# Substitutions in a minibinder against SecB

The target is preprotein translocase subunit SecB from Sphingomonadaceae.

Target sequence: MAGNAATVDSKVYNALIGHATLRGIWMTESRFDMSPQVLDPDDVPLSHSLRTHDVEVTLEDEGVVYGFVRFEAVSRRKRKRVINVAAKYFVSYRVEGGCDQAMAELFMDRVGKLAAYPYFRALVASLVGQAGAQVPTLPIMTFQPRSIRYASDRETVAD

Starting binder: REVVLDWTTDPDGKVYFRVEISSSDKDDDKVRFIEGSIRVSSSSESASLFLFNLFFLLLSLGDDDEFIEEALESLLR

Predicted structure:
């Protein structure tokens, strides 16, 4: 059978959001690795990477949509991994009125990732905080009152 | 869709970031790169918050390429 390439109209997608109910978000896998080297008072800066992956999506009977959302956060020093956090979240919705596979995939790629991301952010913050609590000089990890400013010398953004 | 956000902070507190957005929708592979920098006045925690909010925003944009530049500019205000 020749495959049909389905394009999801944004108006249909937005209506779908109004008819979807989150059934749950469950972390099903996690990995945390940290080199004690990250705790050293080193003047070499860290580089960081935050990544999402494609969502695996299943559409079941009765409008149940579920999938697995994966996030990965990596910190490196001199190209060596010193912090690695990865997690996989099972995300499930019920869509009133049902949907087809293409719509389910778009929905999970956007709404599902957005729904799971705060859980991953909290996981990373918790794990990094736990690692920091092992540092003998905890006051170094406590910051004084600060202000946030954006400089007007913003670099050119290129596509 | 895959989104990758990379960043580093120099000793003066300037954050350099790079975003890669990959799409293989409808047999059409697209990879897009956005680079920039931002200065935060006093805190790596403030830079971390900005970058997490940037990533959250990028996850919400979906397939609409023309909004990414406008969304990034709005976040930097």
């Amino acid at each position: 059978m020749a495959g049909n390439a389905a394009t999801v109209d944004s108006k249909v997608y937005n209506a779908l959001i109004g008819h979807a109910t989150l059934r749950g978000i469950w972390m099903t896998e996690s990995r945390f690795d940290m080199s004690p080297q990250v705790l050293d008072p080193d003047d070499v800066p860290l580089s960081h990477s935050l990544r999402t992956h494609d969502v695996e999506v299943t559409l079941e009977d009765e409008g149940v949509v579920y999938g697995f959302v994966r996030f990965e956060a990596v910190s490196r020093r001199k190209r060596k991994r010193v912090i690695n956090v990865a997690a996989k979240y099972f995300v499930s919705y019920r869509v009133e009125g049902g949907c087809d596979q293409a719509m389910a995939e778009l929905f999970m790629d956007r709404v599902g990732k957005l729904a799971a991301y705060p859980y991953f952010r909290a996981l990373v913050a918790s794990l990094v905080g736990q690692a920091g609590a092992q540092v003998p000089t905890l006051p170094i990890m406590t910051f004084q009152p600060r202000s946030i400013r954006y400089a007007s010398d913003r670099e050119t953004v290129a596509d | 869709r895959e989104v990758v956000l990379d960043w580093t902070t120099d000793p003066d507190g300037k954050v350099y970031f790079r975003v890669e957005i990959s799409s293989s929708d409808k047999d059409d592979d697209k990879v897009r790169f956005i680079e920039g920098s931002i200065r935060v006045s006093s805190s790596s925690e403030s830079a971390s918050l900005f970058l997490f909010n940037l990533f959250f925003l990028l996850l919400s944009l979906g397939d609409d390429d023309e909004f990414i530049e406008e969304a990034l500019e709005s976040l930097l205000r």

Every structure and binding outcome here is a computed prediction, and none has been measured.

## 1. L5→N and F33→W

In the binder's first strand, L5 pairs its backbone with target L50, while F33 in the third strand grazes target A158 and D159. The prediction for this pair: probably a worse binder. No reliable pose emerges, so contacts cannot explain it, though asparagine is a poor strand former and may disturb the pairing.

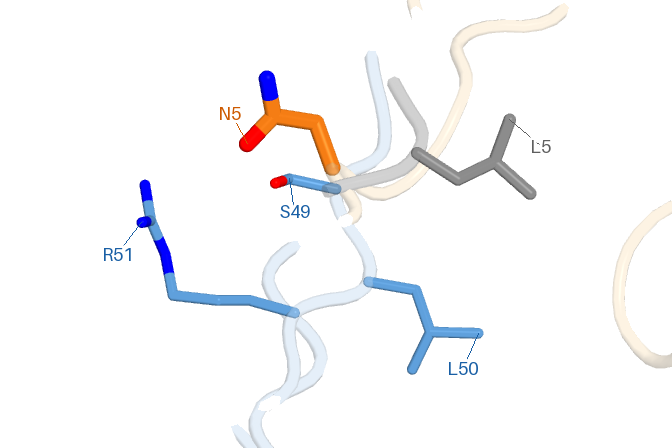
L5→N overlaid on the earlier pose, with the old side chain gray, the new one orange and target S49, L50 and R51 blue. Here and below, any dashes link polar atoms that lie close in one sampled model; the description keeps to bonds found in a majority of the models.

## 2. R1→M, S42→L and S46→E

Binder R1 makes backbone hydrogen bonds to target D54, D109 and K113; the two loop serines have no lasting contacts. Compared with the running best, the variant gives about equivalent predicted binding and is not kept. The pose moves, E46 rests against target I148 and L42 brushes target R149. M1 retains the backbone bonds, which apparently do not need arginine.

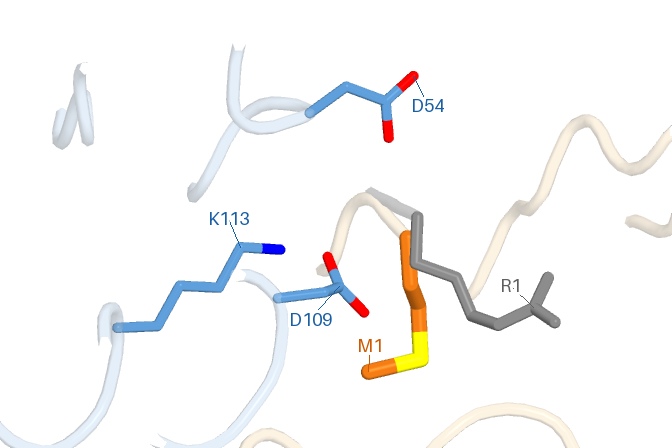
R1→M beside target D54, D109 and K113.

## 3. W7→N and E73→K

First-strand W7 both pairs with and packs against target H48, and E73 in the second helix skims target R154. Once these substitutions are introduced, the modeled interaction weakens. The binder cannot be placed with confidence. Losing the aromatic ring is a plausible cause, but the charge reversal could contribute.

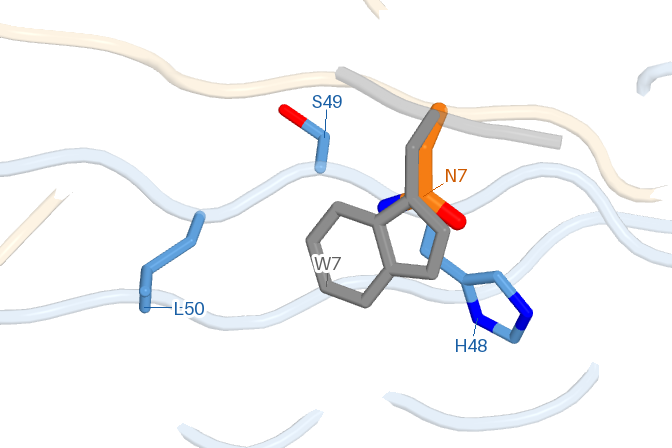
W7→N superimposed on the earlier pose, near target H48, S49 and L50.

## 4. E35→T and E45→S

Third-strand E35 only just reaches target T156, and loop residue E45 has no regular partner. This is predicted to be a roughly neutral change, and the starting design stays. In a shifted pose, T35 grazes target R149, S45 grazes target L138, and binder L59 leaves target L114. Neither glutamate appears essential.

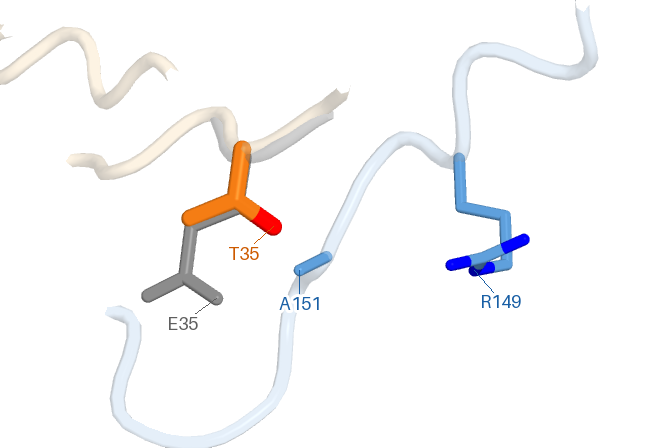
E35→T near target R149 and A151, with the old binder overlaid on the new pose.

## 5. F55→S, E69→Y and R77→F

F55, in the binder's first helix, lies against target L50, T52 and Y117. Second-helix E69 and terminal R77 make no consistent contact. Against the running best, this variant produces looser predicted binding. Its pose is uncertain. F55→S is the natural suspect, since a small polar serine cannot cover the same surface, but it is not tested alone.

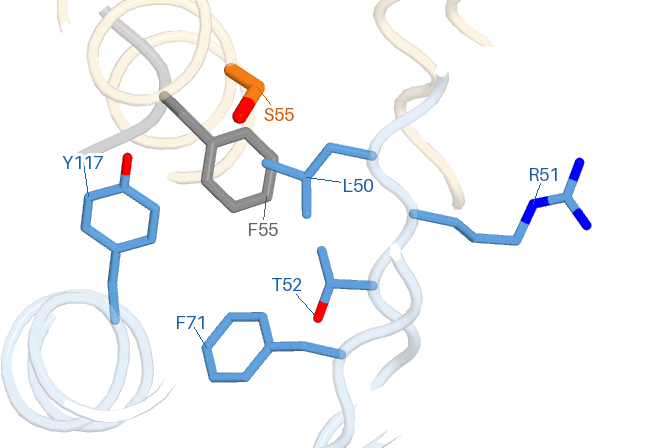
F55→S among target L50, R51, T52, F71 and Y117.

## 6. L5→G, R32→I and L49→A

Binder L5 pairs with target L50, third-strand R32 brushes target D159, and first-helix L49 has no stable contact. With all three replaced, the computed interaction weakens. There is no dependable pose to inspect. Glycine, like asparagine in variant 1, may make the strand around position 5 less stable: even a backbone contact depends on the residue holding the proper shape.

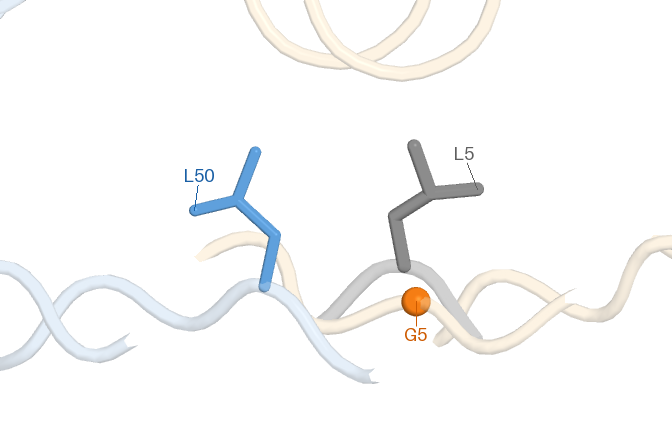
L5→G next to target L50, overlaid on the earlier pose.

## 7. K14→D and F55→L

Second-strand K14 has no steady partner, whereas F55 sits against target L50, T52 and Y117. The computed verdict: probably a worse binder. No convincing pose is found. Leucine is still hydrophobic, so the size or flatness of the ring may matter, although K14→D could share the blame.

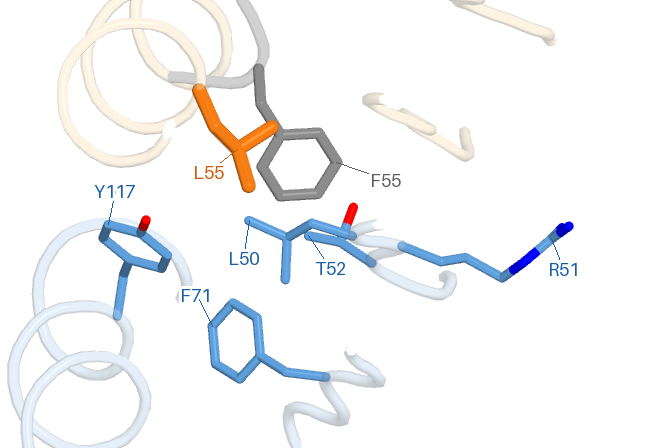
F55→L with target L50, R51, T52, F71 and Y117.

## 8. F52→W and L72→I

First-helix F52 packs against target Y117 and R121, and second-helix L72 against target V157. Compared with the running best, this pair produces tighter predicted binding, and both substitutions carry forward.

W52 keeps the old contacts, extends to target L50, F120 and V124, and adds a backbone hydrogen bond with target Y117. As the pose adjusts, binder W7 reaches target L50, binder N53 hydrogen-bonds to target R121, and binder F55 meets target R51. I72 has no lasting contact, and binder L59 loses target L114. The larger ring probably fills this hydrophobic patch better, though the substitutions are not separated.

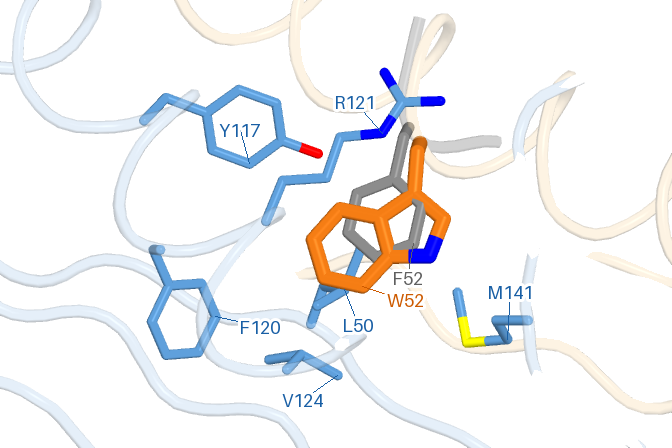
F52→W among target L50, Y117, F120, R121, V124 and M141.

## 9. F55→L, L75→M and L76→I

Binder F55 now touches target L50, R51, T52, F71 and Y117. In the second helix, L75 has no regular contact and L76 skims target S152. Once the three substitutions are in, the predicted interaction weakens.

L55 reaches only target L50 and Y117, and neither M75 nor I76 engages steadily. The binder shifts, gaining contacts with target H53 and P139, but its V3 and W7 lose their packing against target T52 and L50, respectively. Leucine seems too small for the space phenylalanine fills.

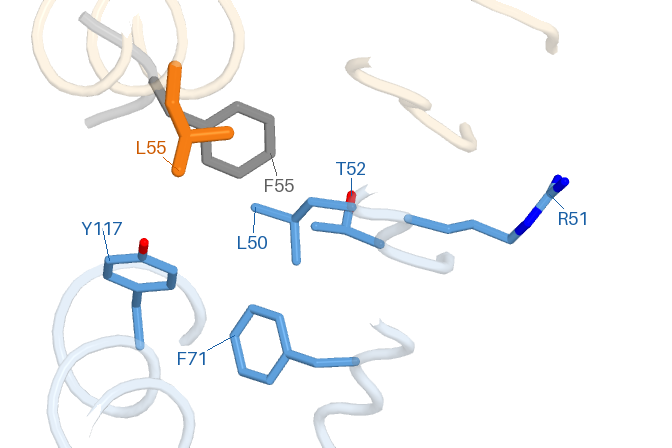
F55→L facing target L50, R51, T52, F71 and Y117.

## 10. R1→K and D6→R

Binder R1 makes its backbone bonds close to the similarly charged target R110, and first-strand D6 hydrogen-bonds to target S49. The prediction: probably a neutral change, and it is not kept. K1 retains the backbone bonds. R6 trades the hydrogen bond for packing against target S49, joined by binder W7, and approaches the positive target R51. Gains and losses may cancel.

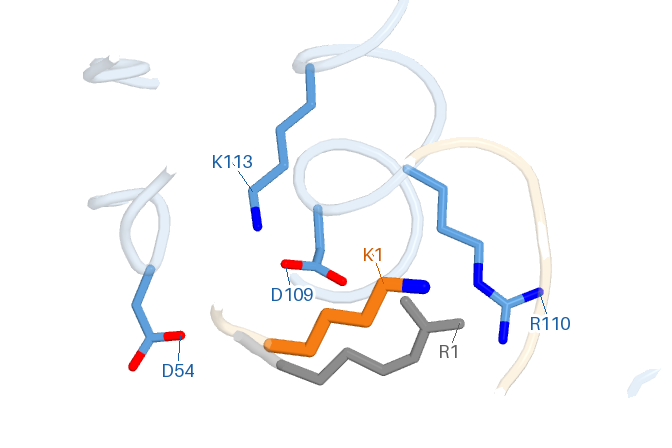
R1→K beside target D54, D109, R110 and K113.

## 11. R1→M and R39→K

Binder R1 bonds to target D54, D109 and K113, while third-strand R39 lightly touches target Y150 and A151. Predicted binding is about equivalent to that of the running best, which stays. Despite a shift in pose, both new residues keep those contacts, which likely explains the tolerance.

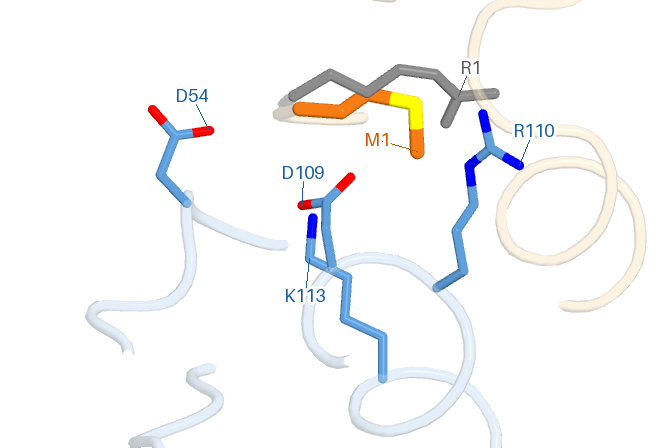
R1→M near target D54, D109, R110 and K113.

## 12. R1→M and S37→V

R1 starts with the same backbone bonds, and third-strand S37 grazes target D153. Once both are replaced, the modeled interaction persists essentially unaltered, so neither substitution is kept. M1 again preserves the bonds, V37 brushes target T156, and binder L5 gains packing against target L50, apparently too little to matter.

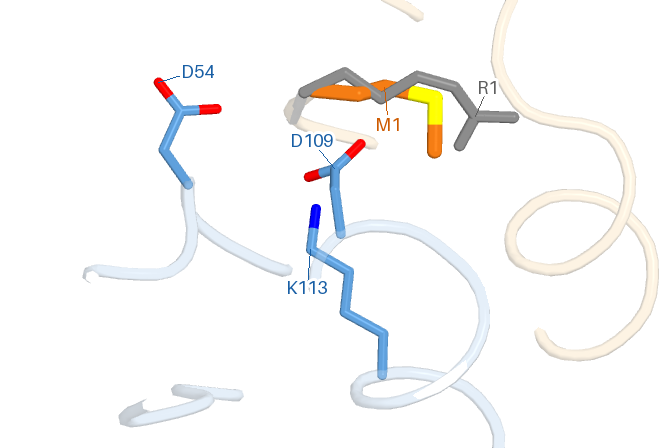
R1→M near target D54, D109 and K113, with the old binder superimposed on the new pose.

## 13. T9→Y and F55→L

First-strand T9 just reaches target P45, and F55 nestles among target L50, R51, T52, F71 and Y117. The prediction here: probably a far worse binder. No trustworthy pose results. Every variant that replaces F55 has fared worse, which points to that ring, though a bulky tyrosine at position 9 may add its own penalty.

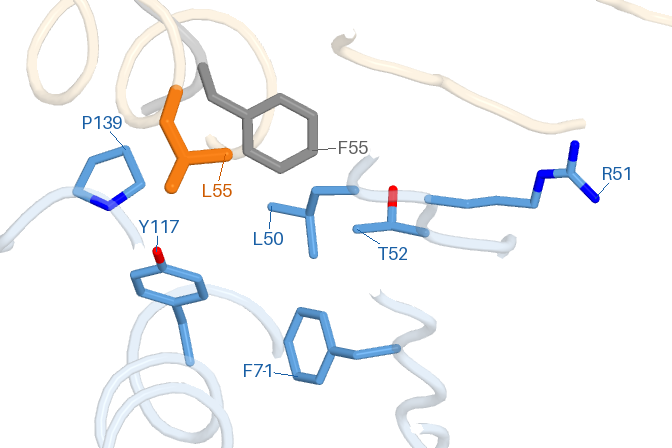
F55→L with target L50, R51, T52, F71, Y117 and P139.

## 14. L49→A and F56→E

Both positions lie in the binder's first helix, where L49 grazes target R121 and Q144, and F56 packs against target L114 and Y117. Relative to the running best, the pair gives tighter computed binding, and both substitutions are kept.

E56 still lies against target Y117, and A49 brushes target R121. In the adjusted pose, binder R1 gains a salt bridge with target D109 and packs against target R110, which also gains a backbone hydrogen bond with binder L61. Glutamate may suit the positive charges nearby, although E56 forms no salt bridge itself. L49→A also appeared in variant 6, hinting that the loss there came from its companions.

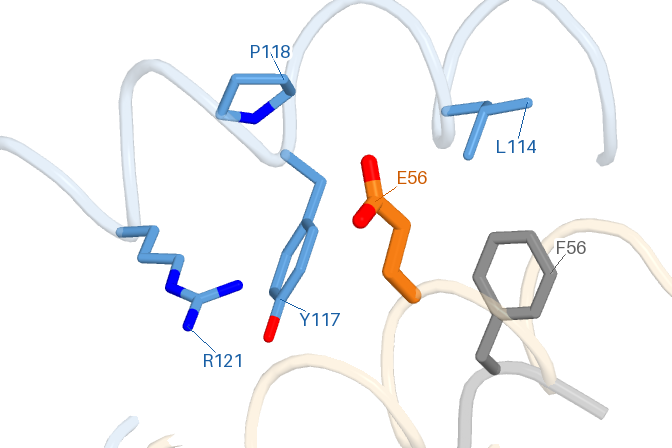
F56→E beside target L114, Y117, P118 and R121.

## 15. E2→G and R39→L

First-strand E2 rests on target H53 near the similarly charged target D54, and binder R39 now packs against target R146. Once these substitutions are introduced, the predicted interaction weakens sharply. Without a reliable pose, the cause is unclear. Glycine may fray the pairing strand, or position 39 may need a long polar side chain, since lysine was tolerated there.

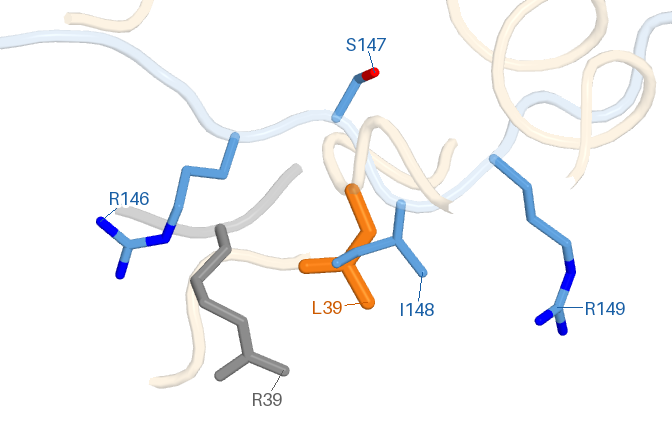
R39→L overlaid on the earlier pose, near target R146, S147, I148 and R149.

## 16. R1→P, V3→I and L59→I

Binder R1 engages target D54, D109, R110 and K113. First-strand V3 pairs with and packs against target T52, and first-helix L59 touches target T52 and Y117. The prediction for the trio: probably a better binder, and all three carry forward.

I3 preserves valine's contacts, while I59 now lies against target K113, L114 and Y117. P1 keeps only the backbone bond to target K113, and binder L61 and D63 lose their polar links to target R110 as the pose moves. Better hydrophobic fit may outweigh those losses, but no single substitution can take the credit.

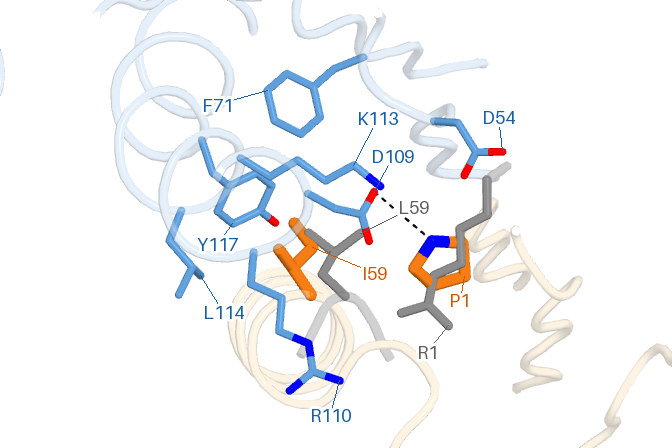
L59→I and R1→P with target D54, F71, D109, R110, K113, L114 and Y117.

## The overall best and what SecB wants

Variant 16 is the overall best, predicted to bind far better than the start, with a confidently modeled interface. It carries R1→P, V3→I, L49→A, F52→W, F56→E, L59→I and L72→I.

Final binder: PEIVLDWTTDPDGKVYFRVEISSSDKDDDKVRFIEGSIRVSSSSESASAFLWNLFELLISLGDDDEFIEEAIESLLR

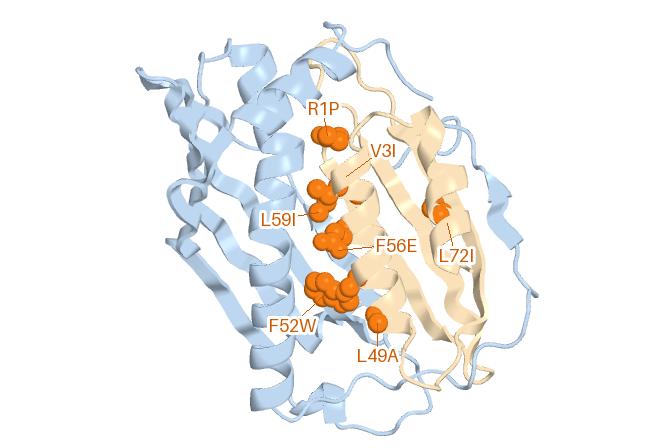
The final complex, with the target pale blue, the binder pale orange and side chains that differ from the start as orange spheres.

The predictions favor an intact first strand, with binder I3, L5 and W7 pairing with target T52, L50 and H48, respectively. Strand-friendly hydrophobic residues suit positions 3 and 5, and a large aromatic suits position 7. Binder E2 adds a salt bridge with target R51, and binder D6 a hydrogen bond to target S49.

They also favor large rings on the first helix around target L50 and Y117, with tryptophan at 52 extending toward target F120 and V124, and phenylalanine at 55 toward target T52 and F71. An aliphatic side chain at 59 covers target K113 and L114, and binder N53 hydrogen-bonds to target R121. Not every interface aromatic is needed, since position 56 accepts glutamate, and position 1 tolerates quite different residues.

These lessons are inferred from combined substitutions, but the predictions argue against shrinking binder F55, putting glycine or asparagine in the pairing strand and, less certainly, placing leucine at position 39.